The target is a DUF6916 domain-containing protein from a Saprospiraceae bacterium: MNIATFQELVGQEFKVTFSEEHEYMLTLAKVLEGNPIPELELEPYTLEFIGDVDSPVYSQGSFVVNHEKLGDMTLFLIPRQPDKNGIYYDCIVS

The starting binder is a nanobody: QVQLQESGGGLVQPGGSLRLSCAASGTGAILLIVGWYRQAPGKERELVASIAPNDRTKYAESVEGRFTISRDNVKNTLYLQMNSLKPEDTAMYYCRDFIADSWGQGTQVTVSS

Predicted structure:
């Protein structure tokens, strides 16, 4: 899935299933280009998701993420230090 | 600052096995897109195996079926299980973090009778 697909979805909500009864809507806040890795034929980029400040912070892991346009995806989400604006998760797509 | 330290190399007979470890430390050491390279004397450094998110692995054709890359995200450690070793596997083995663009110092593997 290429970076442009996510760039057009910045600002939209994605449903993340952290566990069976713990589904949350996260907003795609940014899409950031990474450095290409030609040896692996990878062009990684980072998706920054932000969740409600009052939500729990989940440990890193692979979770099902849904968007109406893209369907279900399995993404490895890494939590960052929350702040007053929300709870952040980074996903490196490669 | 991601720092990588390899261990587990040594002298082994043909057909033997070794397990290499690469411990990651420092700020941001998460081991997302990582791999093993090797360099034999007089040769260029070559990619041996890599692992990316969702445990997507890639192997050099010369080692596929004999080597297995894995990682433990709790211990922040990358592994290379090396089975059915051949003299041609003799090399200095390095781990690399592709996101941090960091390398370890290497661990020597020598396969000889």
């Amino acid at each position: 899935m290429n970076i442009a697909t996510f760039q057009e979805l910045v600002g939209q909500e994605f449903k993340v299933t952290f566990s069976e009864e713990h589904e949350y809507m996260l907003t795609l806040a940014k899409v950031l280009e990474g450095n290409p890795i030609p040896e692996l034929e990878l062009e990684p980029y980072t998706l920054e998701f932000i969740g409600d400040v009052d939500s729990p912070v989940y440990s890193q892991g692979s979770f099902v993420v849904n968007h109406e346009k893209l369907g279900d995806m399995t993404l490895f989400l890494i939590p960052r230090q929350p702040d007053k604006n929300g709870i952040y998760y980074d996903c490196i797509v490669s | 600052q991601v720092q990588l330290q390899e261990s587990g190399g040594g002298l082994v007979q043909p057909g033997g096995s070794l397990r290499l470890s690469c411990a990651a430390s420092g700020t941001g050491a998460i081991l997302l897109i990582v791999g093993w390279y090797r360099q034999a004397p007089g040769k260029e450094r070559e990619l041996v195996a890599s692992i990316a998110p969702n445990d997507r692995t890639k192997y050099a054709e010369s080692v596929e079926g004999r080597f297995t890359i894995s990682r433990d995200n709790v211990k922040n450690t990358l592994y290379l299980q090396m089975n059915s070793l051949k003299p041609e596997d003799t090399a200095m083995y390095y781990c690399r973090d592709f996101i941090a663009d960091s390398w370890g110092q290497g661990t020597q593997v020598t396969v000889s009778s």

The site has two sides. One runs through target I37, E39, L40, E41, L42 and P44, in loop and helix; the other offers strand residues F76, I78 and I92, with S94 ending the chain. Numbering is sequential along each chain, without an antibody scheme. All structures and binding outcomes here are computed predictions, and none comes from an experiment. Each trial edits the template, the best design so far.

The first trial pairs L32F in CDR1 with K58Y in CDR2. Binder L32 rests on target F76 and I92, while K58 grazes target L40 and E41. The modelled interaction is essentially unchanged, so the template stays. F32 keeps the same partners, Y58 brushes only L40, and binder I33 loses target P44. The rings appear to add little.

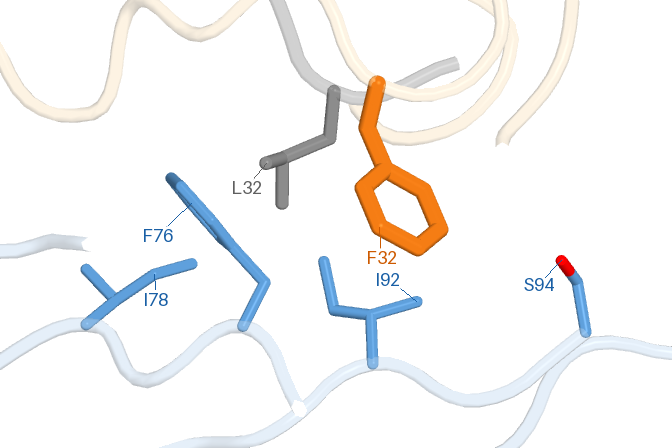
L32F near target F76, I78, I92 and S94, with the old side chain gray, the new one orange and target residues blue. The close-ups each come from a single predicted structure, whose polar contacts are dashed; the text goes by what most predictions agree on, which may be fewer bonds.

Next, R96N replaces the CDR3 arginine that forms a salt bridge with target E39. The predicted effect is negative. The asparagine cannot be placed reliably; short and neutral, it is probably a poor substitute for a long cation facing a carboxylate.

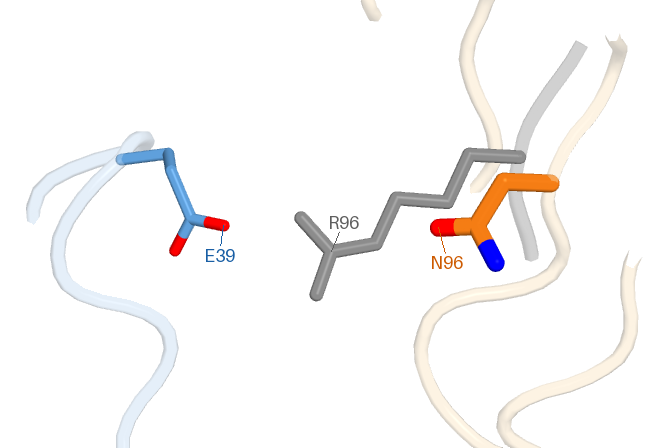
R96N beside target E39.

F98Y adds a hydroxyl to the CDR3 ring lying against target I37 and L40. The modelled interface holds level, and the edit is not kept. Tyrosine retains those contacts and reaches E39, while binder K58 settles against L40. The shared ring seems to be what counts.

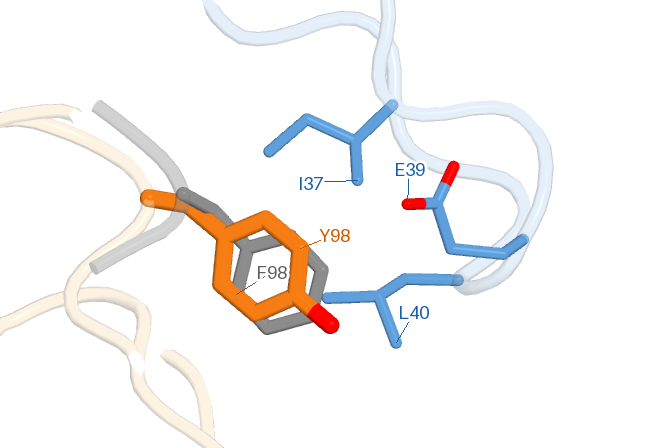
F98Y with target I37, E39 and L40.

In CDR1, I30L moves the branch point of a side chain touching target I78. The predicted effect is neutral, and isoleucine stays. Leucine also meets I78, so either shape apparently serves in this template.

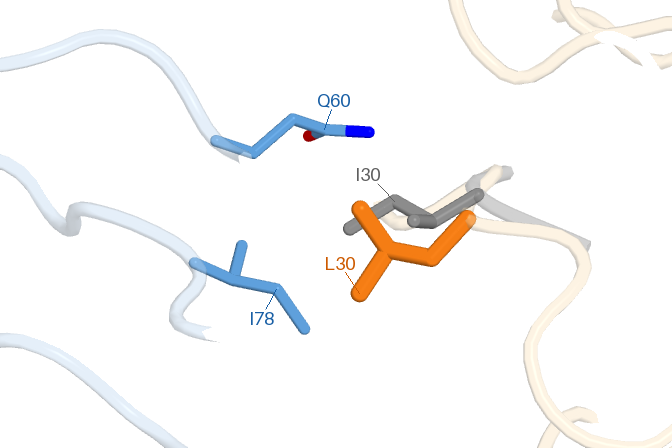
I30L with target Q60 and I78.

The fifth trial combines A52V in CDR2 with I99L in CDR3. Binder A52 has no consistent partner, and I99 leans on target I92. The modelled interaction gets stronger, and both edits enter the template. V52 lightly touches target L40, L42 and S94, and L99 remains on I92, although binder framework residue Y37 loses its hydrogen bond to target E39. Better hydrophobic filling is plausible, but neither edit can be credited alone.

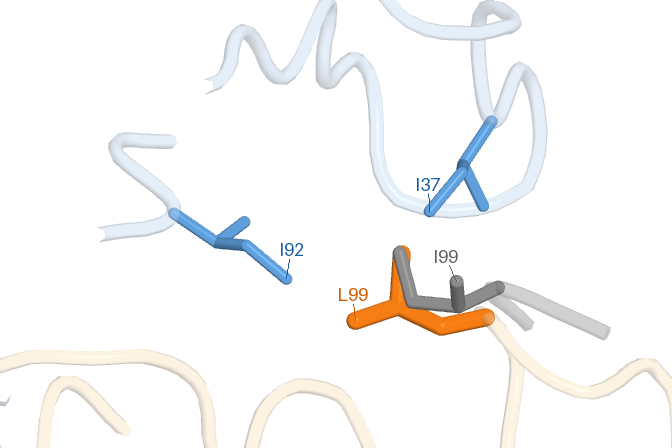
I99L with target I37 and I92.

V52M lengthens that valine, which only skims target L40, L42 and S94. The modelled interface deteriorates, so valine stays. Methionine sits more firmly on L40 and L42, but binder R56 loses its hydrogen bond to the backbone of target S94. The extra bulk may push this part of CDR2 out of position.

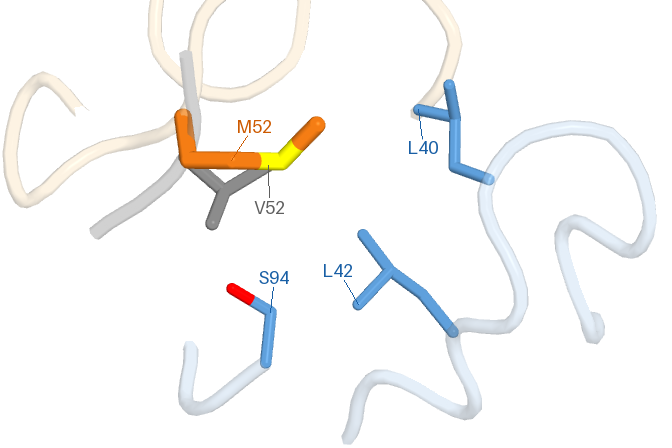
V52M among target L40, L42 and S94.

L32F now comes alone, again replacing the leucine on target F76 and I92. Here the modelled interaction gets weaker. Phenylalanine keeps those partners, yet the bond from binder R56 to the S94 backbone disappears. Perhaps the ring is harder to accommodate in this template, or K58Y offset its cost in the first trial.

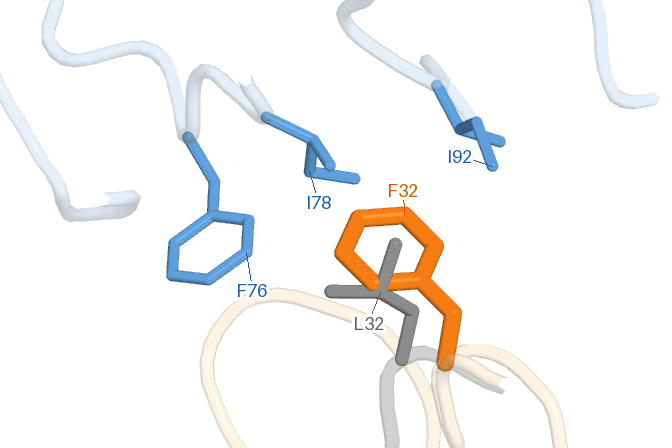
L32F facing target F76, I78 and I92.

F98P puts proline in place of the aromatic ring spanning target I37 and L40. The predicted effect is negative. Proline reaches only I37, while binder framework residue L47 picks up L40. That exchange probably fails to replace the ring's broad surface, and proline may also constrain CDR3.

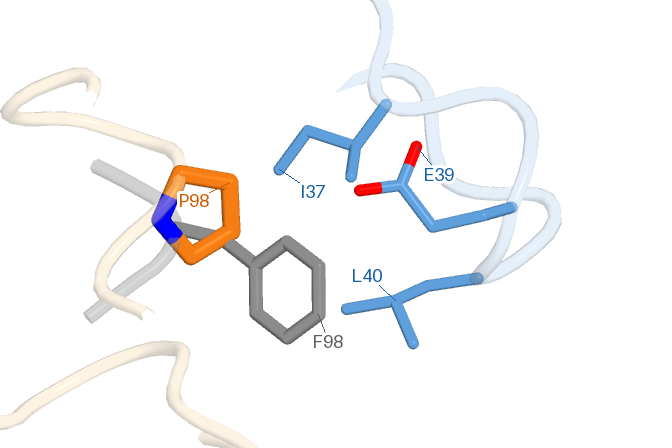
F98P with target I37, E39 and L40.

S50D and L99G come together, changing a CDR2 serine against target L40 and the CDR3 leucine against target I92. The modelled interaction weakens. D50 still meets L40, and binder K58 gains a hydrogen bond to the L40 backbone, but G99 has no lasting contact. Uncovering I92, placing a charge beside a leucine, or both could be responsible.

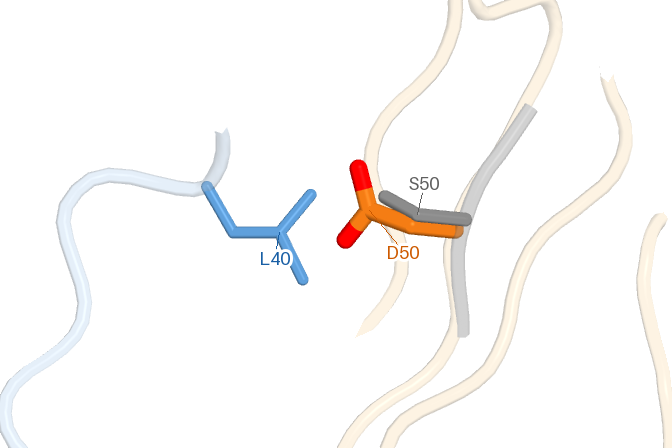
S50D beside target L40.

L32A trims the side chain covering target F76 and I92. The modelled interface is about as good as before, and the template keeps leucine. Alanine retains only F76, but binder P53 moves against F76 and I92, and the backbone of binder I30 hydrogen-bonds to target Q60. These gains may compensate for the lost bulk.

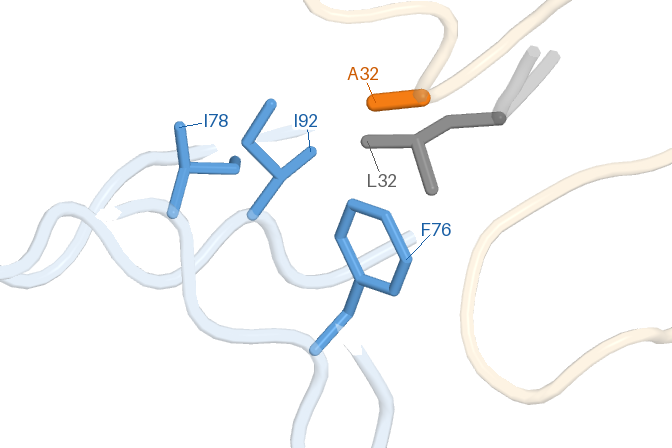
L32A with target F76, I78 and I92.

With F98R, a cation replaces the ring on target I37 and L40. The modelled interface deteriorates. Arginine contacts I37 and forms a salt bridge with target E39; binder Y37 also touches and hydrogen-bonds to E39, and binder L47 takes over L40. The added polar contacts apparently do not repay the loss of aromatic packing.

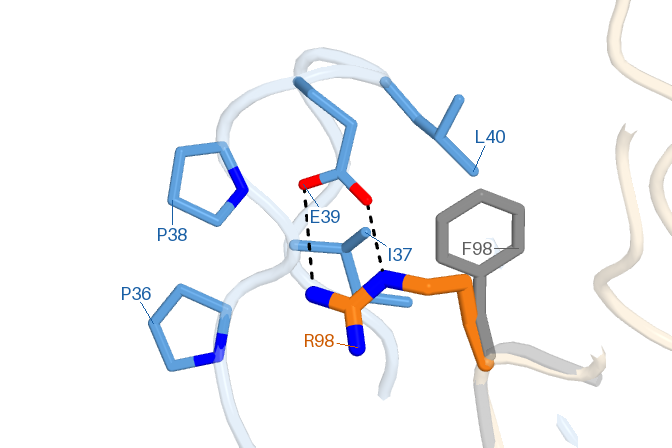
F98R along target P36, I37, P38, E39 and L40.

The twelfth trial joins L32G, at the leucine on target F76 and I92, with K58T, at the lysine brushing target L40 and E41. Their predicted effect is negative. G32 makes only glancing contact and T58 has no regular partner, although binder I33 gains I92 and binder P53 gains F76 and I92. Since alanine is tolerated at 32, glycine's flexibility or the missing lysine may be the cost.

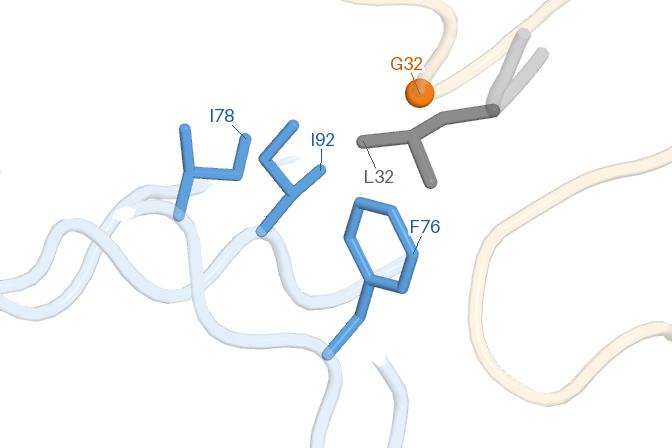
L32G near target F76, I78 and I92.

R56Q is then paired with F98R. Binder R56 hydrogen-bonds to the backbone of target S94, and F98 covers target I37 and L40. The modelled interaction is weaker than the template's. Q56 falls out of contact, while R98 repeats its salt bridge to E39, with the same gains at binder Y37 and L47. F98R is already unfavorable alone, so the cost of R56Q remains unclear.

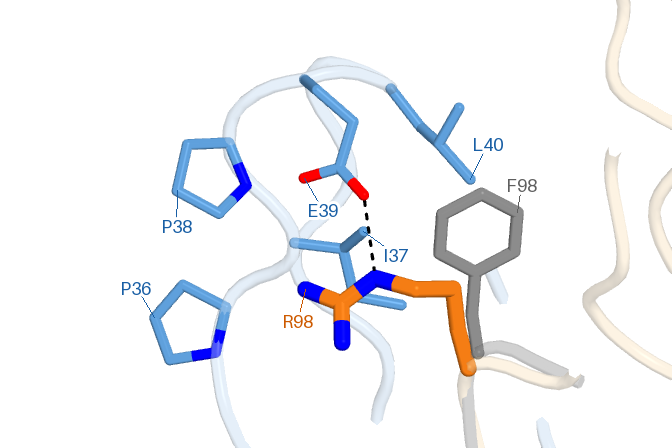
F98R with target P36, I37, P38, E39 and L40.

P53T changes a CDR2 proline that only grazes target I92 and S94. The modelled interface improves, and the edit joins the template. Threonine nestles against both residues and hydrogen-bonds with S94, in a network involving the backbone and side chain of each partner. The likely reason is that threonine supplies a hydroxyl and a backbone NH, both absent from proline, while its methyl suits the nearby isoleucine.

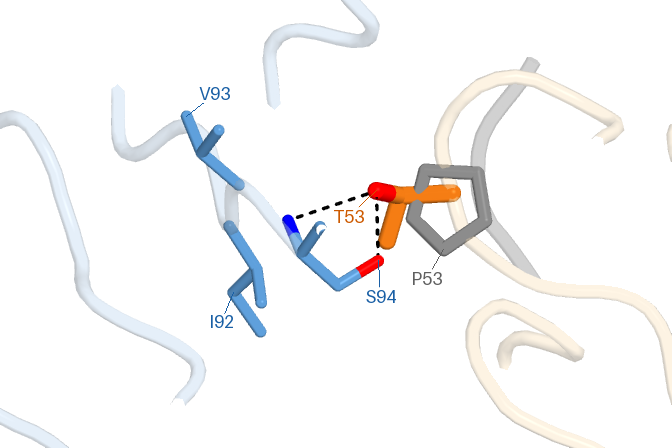
P53T with target I92, V93 and S94.

F98V puts a smaller hydrophobe where the ring meets target I37 and L40. The modelled interaction gets weaker. Valine touches both, and binder L47 joins in on L40, but binder T53 loses its packing against target S94. Reaching the same partners with less surface may shift how the nanobody sits.

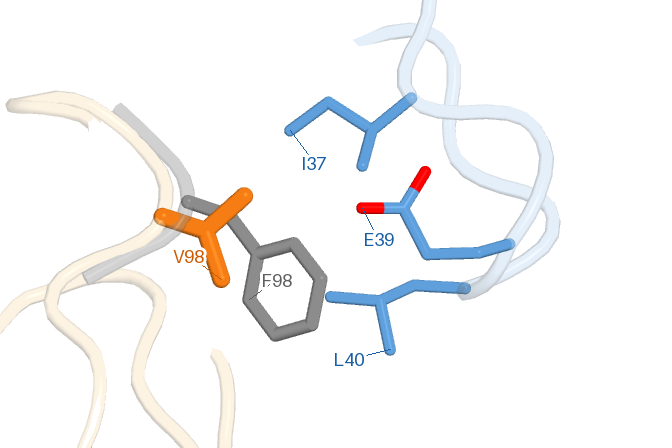
F98V beside target I37, E39 and L40.

I30L returns alongside D55G in CDR2. Binder I30 now lies against target Q60, F76 and I78, whereas D55 has no persistent contact. The predicted effect is negative, and neither edit is kept. L30 touches only I78, and G55 remains off the target. Isoleucine seems to have more to lose than in the fourth trial, though glycine could also loosen CDR2.

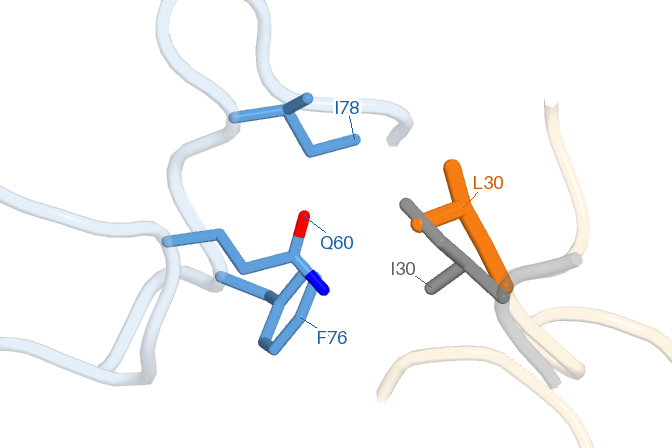
I30L with target Q60, F76 and I78.

The best design overall carries A52V, P53T and I99L: QVQLQESGGGLVQPGGSLRLSCAASGTGAILLIVGWYRQAPGKERELVASIVTNDRTKYAESVEGRFTISRDNVKNTLYLQMNSLKPEDTAMYYCRDFLADSWGQGTQVTVSS

Its modelled interaction is far stronger than that of the starting nanobody, and its interface is predicted with moderate confidence.

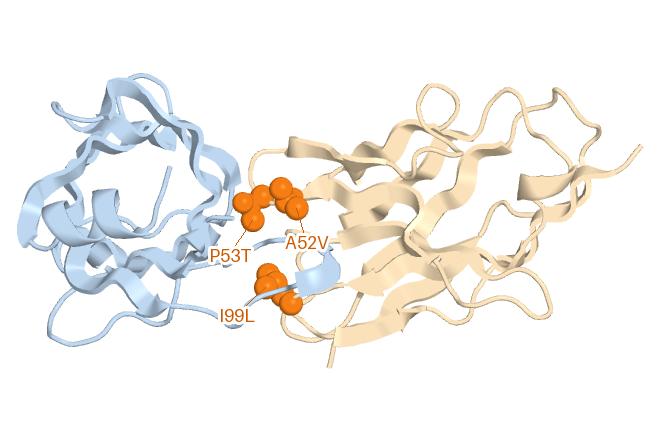
The final complex, with the target pale blue, the binder pale orange, and the side chains changed by A52V, P53T and I99L as orange spheres.

Against this target, the predictions favor hydrophobic cover on both sides of the site, secured by specific polar contacts. On the loop and helix side, that means an aromatic ring at binder 98 over target I37 and L40, arginine at 96 for target E39, and compact valine at 52 against target L42. Binder I33 and S50 add packing, and K58 ends up in a salt bridge with target E41. On the strand side, they favor isoleucine at binder 30 over target Q60, F76 and I78, leucine or alanine at 32 on F76, and an aliphatic side chain at 99 on I92. Threonine at binder 53, the only edit to help in isolation, joins binder R56 in hydrogen bonding to target S94.

The predictions disfavor replacing the aromatic at 98 with proline, valine or arginine, putting asparagine at 96, or adding bulk at 52 and, in the later template, at 32. Glycine at 32, 55 or 99 and aspartate at 50 are suspect, though each appears only alongside another edit. New contacts seem most useful when they leave the aromatic packing at binder 98 and the bonds to target S94 intact.